# Exploring nanobody mutations against a WYL domain-containing protein

The target is a WYL domain-containing protein.

Target sequence: MSIRAKGRRRIIVGEKTYLWYVALDADSPYRMLHILSEDKRLILSCPLRIQPAYAISKGRLFQGKATNGCWNRYVLPFAIPDEISPKFVEKLILWATLEHNASPVHSSDAPV

Starting nanobody, numbered sequentially along the chain: EVQLVESGGGLVQAGGSLRLSCVASGIDLEYAFMAWYRQPPGNERDWVATIFGGGTKYADSVKGRFTVSRDNAKNTLYLQMNSLEPEDTATYYCWDLDNDIWGQGTLVTVSS

This is the structural model for those sequences.
């Protein structure tokens, strides 16, 4: 297997399967956590070791709402741990898939 | 230090309703990331529902029939189960994601 194939892990969260991996950011020494659903409607990236913690959504679905596929940045309501575990990935996926009866508590920003 | 105690399970005929309770201590449910899971006899645990802040998510098999809620004054999480089917027979657990704490479970048996 190529290094990219070995670096991607599968996780089942709720009723769906996701792929996740940590990779070095091309433009900095920082690592990024990447998560994508198998149908590719949810696509998230989180820069590690940066404050405030945020997620970048590039997919067409976020928190039960259709999006336009543009980059949207969301401040996380919880910290990203120093070491990324499957449990944290599960938490992030559950958060990203929650459906709200009201507006999200965080704002969208243009991509950096 | 965190404890979760489920109750409200029992025997019910198909089409009936039950409300499960999960009383928490050592955490404040208002700010907790909580879920309901169930384990059918002889099977693995299956996800049922998640609640965090104002957001919820349900498994497709229970959507429209089950409702998760909480009473912050009683620090209690609820699962209202309506239109019960024999396939809903399982031990139901509440789960605190952040502390990785499960309750002891409460058995629900749905007879045809």
């Amino acid at each position: 297997m190529s290094i990219r194939a070995k670096g991607r892990r599968r996780i089942i969260v709720g009723e769906k399967t996701y792929l996740w991996y940590v990779a070095l950011d091309a433009d900095s020494p920082y690592r990024m956590l990447h998560i994508l659903s198998e149908d590719k409607r949810l696509i998230l990236s989180c820069p590690l070791r940066i404050q405030p913690a945020y997620a970048i959504s590039k997919g067409r679905l976020f928190q039960g709402k259709a999006t336009n596929g543009c980059w949207n940045r969301y401040v996380l309501p919880f910290a990203i741990p120093d070491e990324i575990s499957p449990k944290f990935v599960e938490k992030l996926i559950l958060w990203a898939t929650l459906e709200h009866n009201a507006s999200p508590v965080h704002s969208s920003d243009a991509p950096v | 230090e965190v404890q979760l105690v489920e109750s409200g399970g029992g025997l019910v005929q198909a089409g009936g309703s039950l409300r499960l309770s999960c009383v928490a201590s050592g955490i404040d449910l208002e700010y907790a990331f909580m879920a309901w899971y169930r384990q059918p006899p002889g099977n693995e645990r299956d996800w049922v529902a998640t609640i965090f802040g104002g957001g919820t998510k349900y498994a497709d098999s229970v959507k429209g029939r089950f409702t998760v809620s909480r009473d912050n004054a009683k620090n209690t999480l609820y699962l209202q189960m309506n239109s019960l089917e024999p396939e809903d027979t399982a031990t139901y657990y509440c789960w605190d994601l952040d502390n990785d704490i499960w309750g002891q479970g409460t058995l629900v048996t749905v007879s045809s």

Every structure and outcome here is computed, and none comes from a measurement.

## Leu97 to Glu

Leu97, in the binder's CDR3 loop, rests against target Lys91 and hydrogen-bonds through its backbone to target Lys87. With Glu here, is the mutant predicted to bind less or more avidly than its parent, the best design so far?

Result: Far less avidly. No reliable binding pose emerges, and Leu stays. Although Glu could pair with the lysines, this spot probably needs nonpolar packing more.

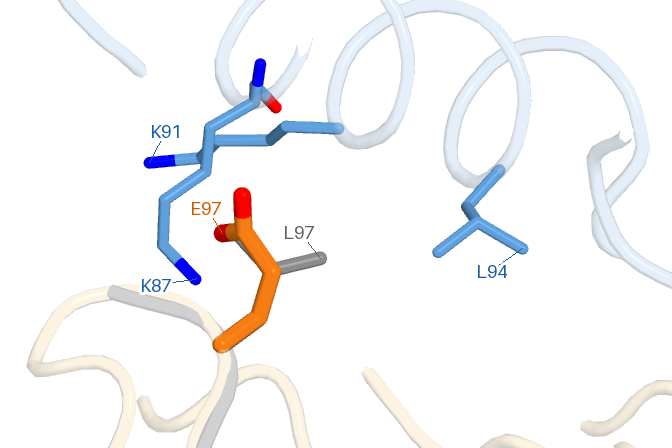
Leu97 to Glu on the parent's pose, with the old side chain gray, the new one orange, and target Lys87, Lys91 and Leu94 blue. In every panel, a dashed line is a polar contact in that particular model; the text goes by what most predictions agree on, which may be fewer bonds.

## Thr56 to Arg

Binder Thr56, in CDR2, shares a backbone-to-backbone hydrogen bond with target Glu99. Does Arg here improve predicted binding?

Result: No, it is about the same, and Thr is kept. The hydrogen bond persists, presumably because it needs no side-chain atoms.

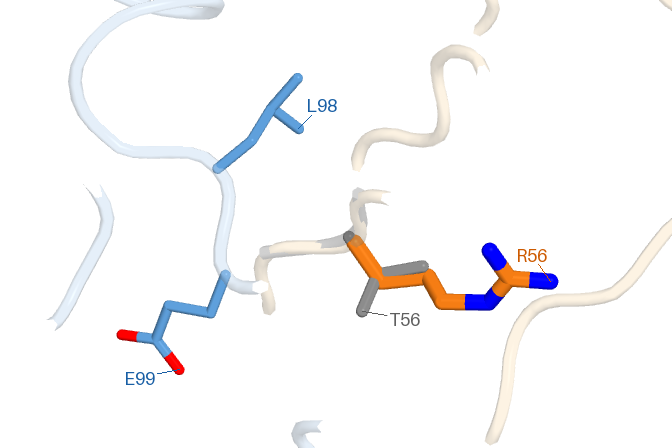
Thr56 to Arg near target Leu98 and Glu99, with the parent overlaid on the mutant's pose.

## Gly55 to Tyr

Binder Gly55, in CDR2, only grazes target Leu98, Glu99 and His100. True or false: Tyr here is expected to weaken binding?

Result: True, and greatly. The mutant cannot be placed on the target with confidence, perhaps because a large, rigid ring does not fit here.

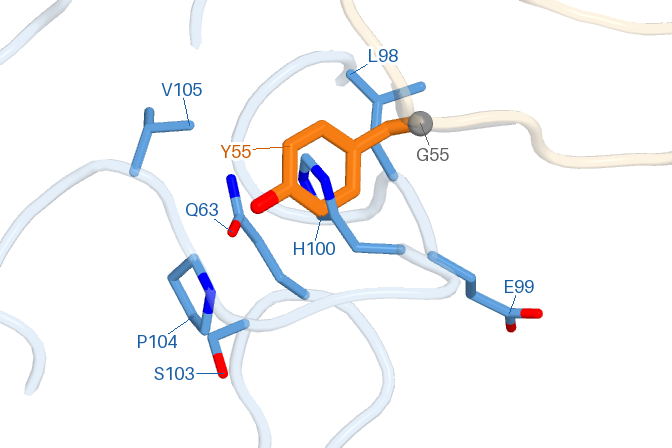
Gly55 to Tyr on the parent's pose, near target Leu98, Glu99 and His100.

## Asp98 to Gly

Binder Asp98, in CDR3, forms a salt bridge with target Lys91. Would you say Gly here favors or disfavors modelled binding?

Result: It strongly disfavors it, leaving no dependable pose. Gly removes the lysine's charge partner and may also loosen the loop, and either could explain the loss.

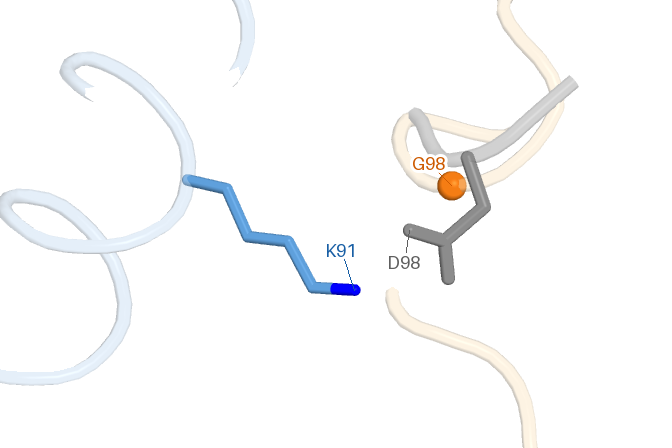
Asp98 to Gly on the parent's pose, beside target Lys91.

## Gly55 to Ile

The parent still has Gly55, skimming target Leu98, Glu99 and His100. Can you tell whether the Ile mutant is predicted to bind less or more avidly?

Result: Much less avidly, with no convincing placement. Ile branches close to the backbone, which may crowd or strain this glycine-rich loop.

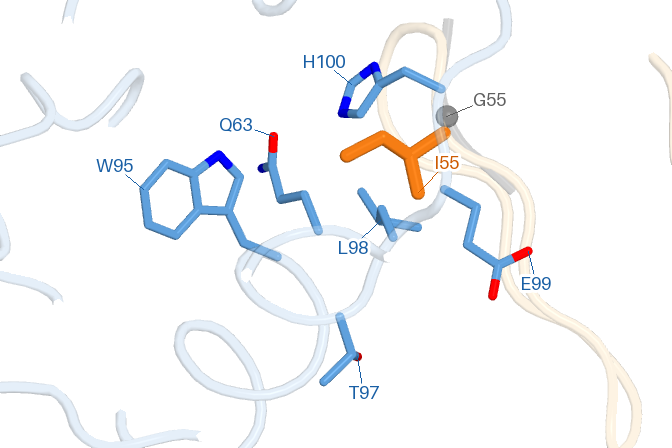
Gly55 to Ile on the parent's pose, near target Trp95, Leu98, Glu99 and His100.

## Thr50 to Ala

Binder Thr50, in CDR2, sits against target Leu98. Is the Ala mutant an improvement in computed binding?

Result: No, a regression. Ala hardly reaches Leu98, and binder Trp47 loses contact with target Glu15, although binder Lys57 gains contact with target Thr97. The shorter side chain probably leaves a gap.

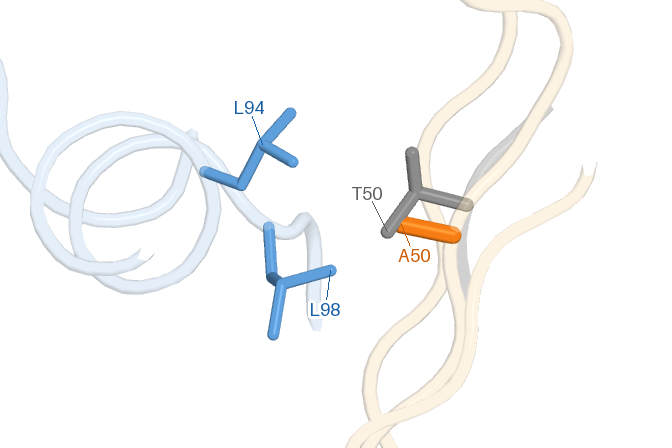
Thr50 to Ala, with target Leu94 and Leu98.

## Thr50 to Phe

This mutation puts an aromatic ring where binder Thr50 meets target Leu98. True or false: predicted binding weakens?

Result: False, it barely shifts, and Thr stays. Phe leans on target Leu94 instead, while binder Lys57 stops packing against target Glu99. One nonpolar contact seems to substitute for another.

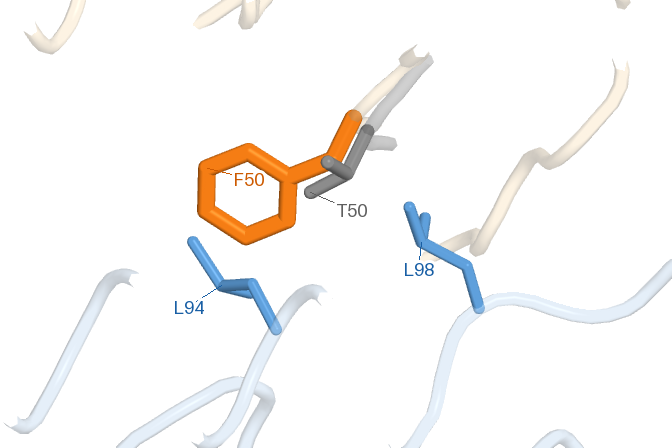
Thr50 to Phe, with target Leu94 and Leu98.

## Thr56 to Gly

Binder Thr56 holds target Glu99 backbone to backbone. Does switching to Gly favor or disfavor predicted binding?

Result: It disfavors it, and the pose becomes uncertain. Since Arg is tolerated, having a side chain here may help keep the backbone in shape.

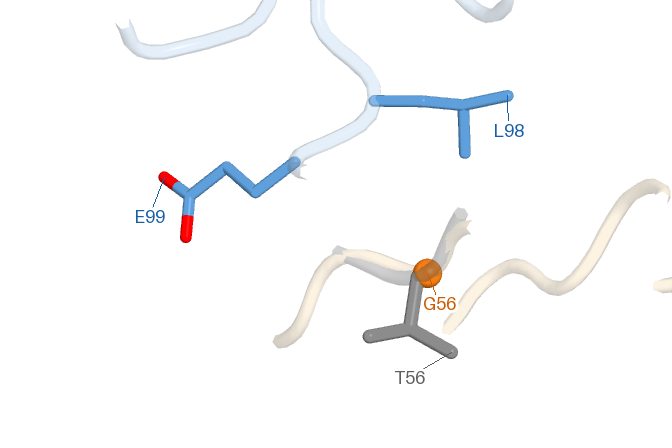
Thr56 to Gly on the parent's pose, near target Leu98 and Glu99.

## Asp100 to Tyr

Binder Asp100, in CDR3, lies against target Lys87 and forms a salt bridge with it. Does Tyr here improve modelled binding?

Result: Yes, and this mutant becomes the parent. Tyr gives up the salt bridge but still touches Lys87, and binder Leu97 gains contact with target Leu94. A ring against the lysine's hydrocarbon stem, with better packing nearby, may outweigh the lost charge pair.

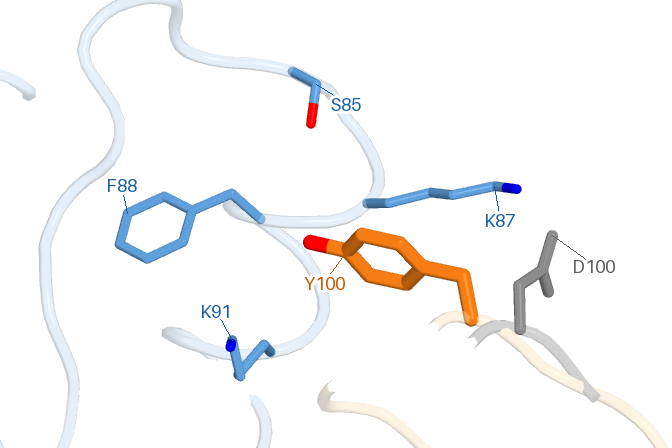
Asp100 to Tyr, with target Ser85, Lys87, Phe88 and Lys91.

## Ala59 to His

Binder Ala59, in CDR2, touches target Glu15. True or false: His here makes a weaker binder in the predictions?

Result: True, much weaker. No trustworthy pose is found. The stiff, mostly uncharged ring may add bulk without complementing the glutamate.

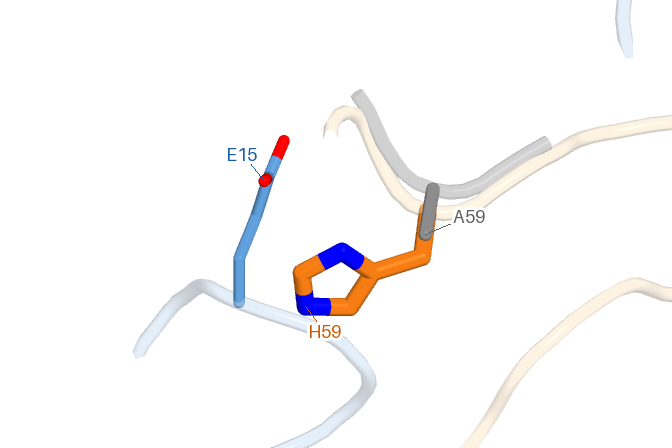
Ala59 to His, beside target Glu15.

## Ala59 to Arg

Binder Ala59 remains in contact with target Glu15. Would Arg here favor or disfavor computed binding?

Result: It favors it, and Arg59 joins Tyr100 in the parent. Arg keeps the contact with Glu15 and adds a salt bridge. Its flexible, positive side chain may also offset the repulsion between that glutamate and binder Asp60.

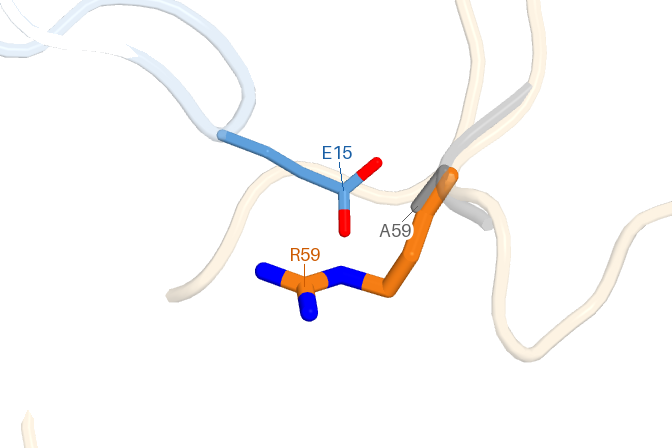
Ala59 to Arg, beside target Glu15.

## Lys57 to Val

Binder Lys57, in CDR2, lies along target Glu99 and pairs with its charge. Is the Val mutant expected to bind less or more avidly than the parent?

Result: Far less avidly, with no well-defined pose. Short, branched Val lacks both the reach and the charge of Lys, and either might matter.

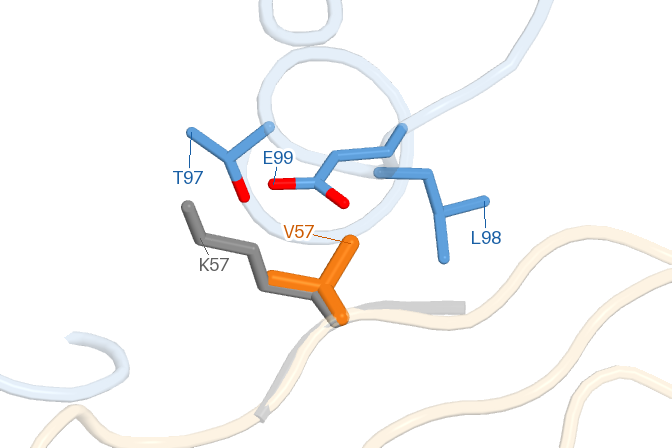
Lys57 to Val on the parent's pose, near target Thr97, Leu98 and Glu99.

## Arg59 to Pro

Binder Arg59 meets target Glu15 through packing and a salt bridge. Does Pro here improve predicted binding?

Result: No, it is a large regression, and the mutant's position is unresolved. Pro cannot form the salt bridge, and its ring may distort the backbone.

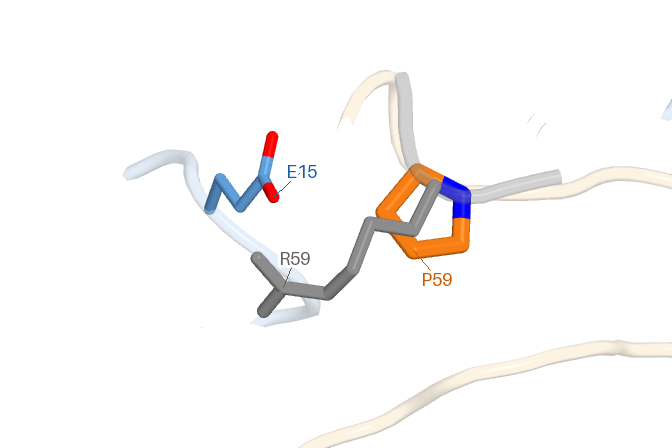
Arg59 to Pro, beside target Glu15.

## Tyr100 to Arg

Binder Tyr100 rests on target Lys87. True or false: Arg here weakens modelled binding?

Result: True, by a wide margin, and no reliable pose remains. Unlike Asp or Tyr, Arg brings a positive charge, which Lys87 probably repels.

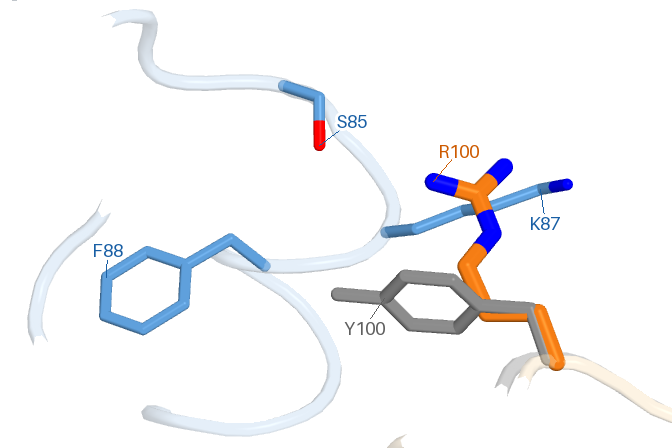
Tyr100 to Arg on the parent's pose, near target Ser85, Lys87 and Phe88.

## Gly55 to Arg

Binder Gly55 makes only glancing contact with target Leu98, Glu99 and His100. Does Arg here favor or disfavor predicted binding?

Result: It does neither, so Gly stays. Arg presses against all three residues, yet these contacts bring no clear gain. Its flexibility may let it fit better than Tyr or Ile, though those mutants come from an earlier parent.

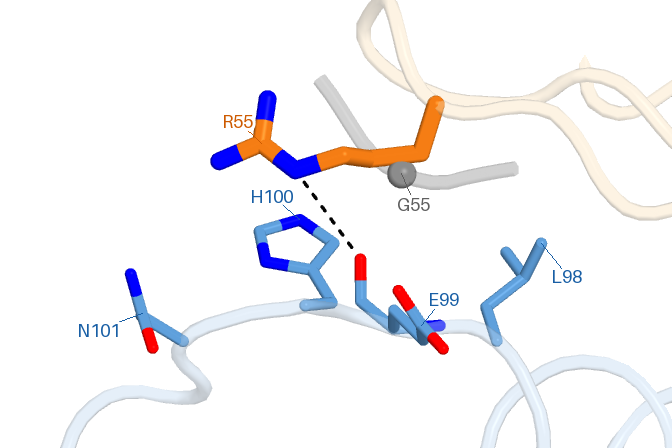
Gly55 to Arg, with target Leu98, Glu99, His100 and Asn101.

## Gly55 to Ser

Ser adds a small hydroxyl-bearing side chain where binder Gly55 brushes target Leu98, Glu99 and His100. Is this mutant predicted to bind less or more avidly?

Result: More avidly, and Ser55 is carried forward. It hydrogen-bonds to the backbone of target Glu99 and to target His100, against which it also packs. Meanwhile, Glu99 loses its backbone bond with binder Thr56 and its salt bridges with binder Lys57 and Lys63. The new bonds appear to more than repay those losses.

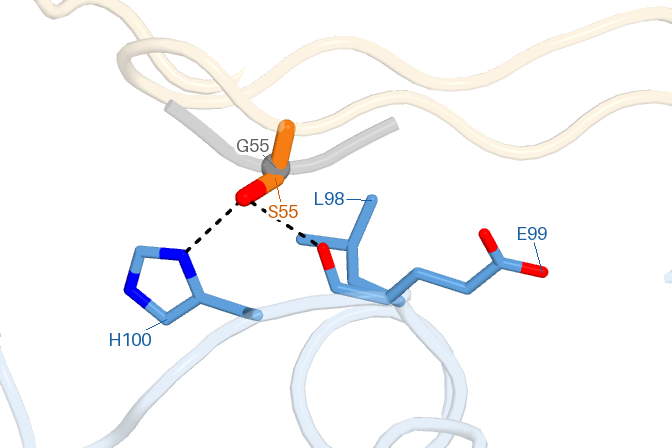
Gly55 to Ser, with target Leu98, Glu99 and His100.

## Thr50 to Ala alongside Ser55

Binder Thr50 still sits against target Leu98. Does Ala improve computed binding in this parent?

Result: No, it is a large regression. Ala again scarcely reaches Leu98, and binder Trp47 loses target Glu15. Binder Ser55 trades both hydrogen bonds for contact with Leu98, while binder Thr56 and Lys57 regain their bonds to target Glu99. Thr50 may therefore help position the loop that carries Ser55.

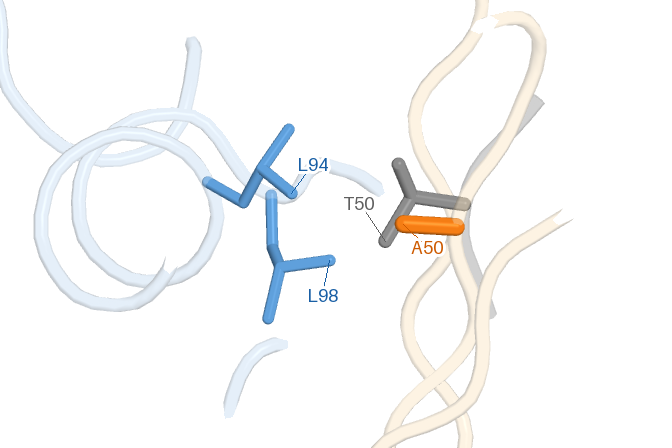
Thr50 to Ala, with target Leu94 and Leu98.

## The resulting design

The best design combines Gly55 to Ser, Ala59 to Arg and Asp100 to Tyr. It is predicted to bind far better than the starting nanobody, with moderate confidence in the modelled interface.

Final sequence: EVQLVESGGGLVQAGGSLRLSCVASGIDLEYAFMAWYRQPPGNERDWVATIFGGSTKYRDSVKGRFTVSRDNAKNTLYLQMNSLEPEDTATYYCWDLDNYIWGQGTLVTVSS

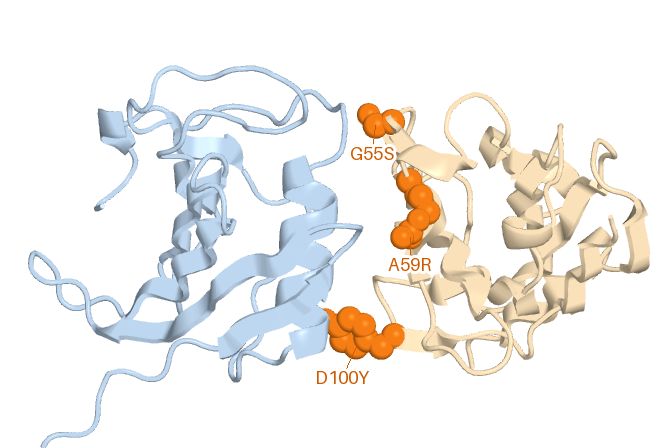
The whole final complex, with the target pale blue, the binder pale orange and the side chains that differ from the start as orange spheres.

## What this target wants from a binder

The predictions favor nonpolar cover over target Leu94, Trp95 and Leu98, supplied by binder Phe33, Trp47, Thr50, Phe52 and Leu97. Binder position 50 appears to need more bulk than Ala, with Thr and Phe about equal, and position 97 does far better with Leu than Glu. The three aromatic residues in this group are untested, as are binder Tyr37 and Trp95, which hydrogen-bond to target Glu90.

Around that patch, the predictions favor binder side chains matched to their neighbors: small, polar Ser55 by target Glu99 and His100, positive Arg59 by target Glu15, negative Asp98 by target Lys91, and aromatic Tyr100 on target Lys87. They also favor keeping the binder's long Lys57, which ends up against target Thr97 and Leu98.

In the binder, they disfavor Tyr or Ile at 55, Gly at 56 or 98, Val at 57, His or Pro at 59, and positively charged Arg at 100.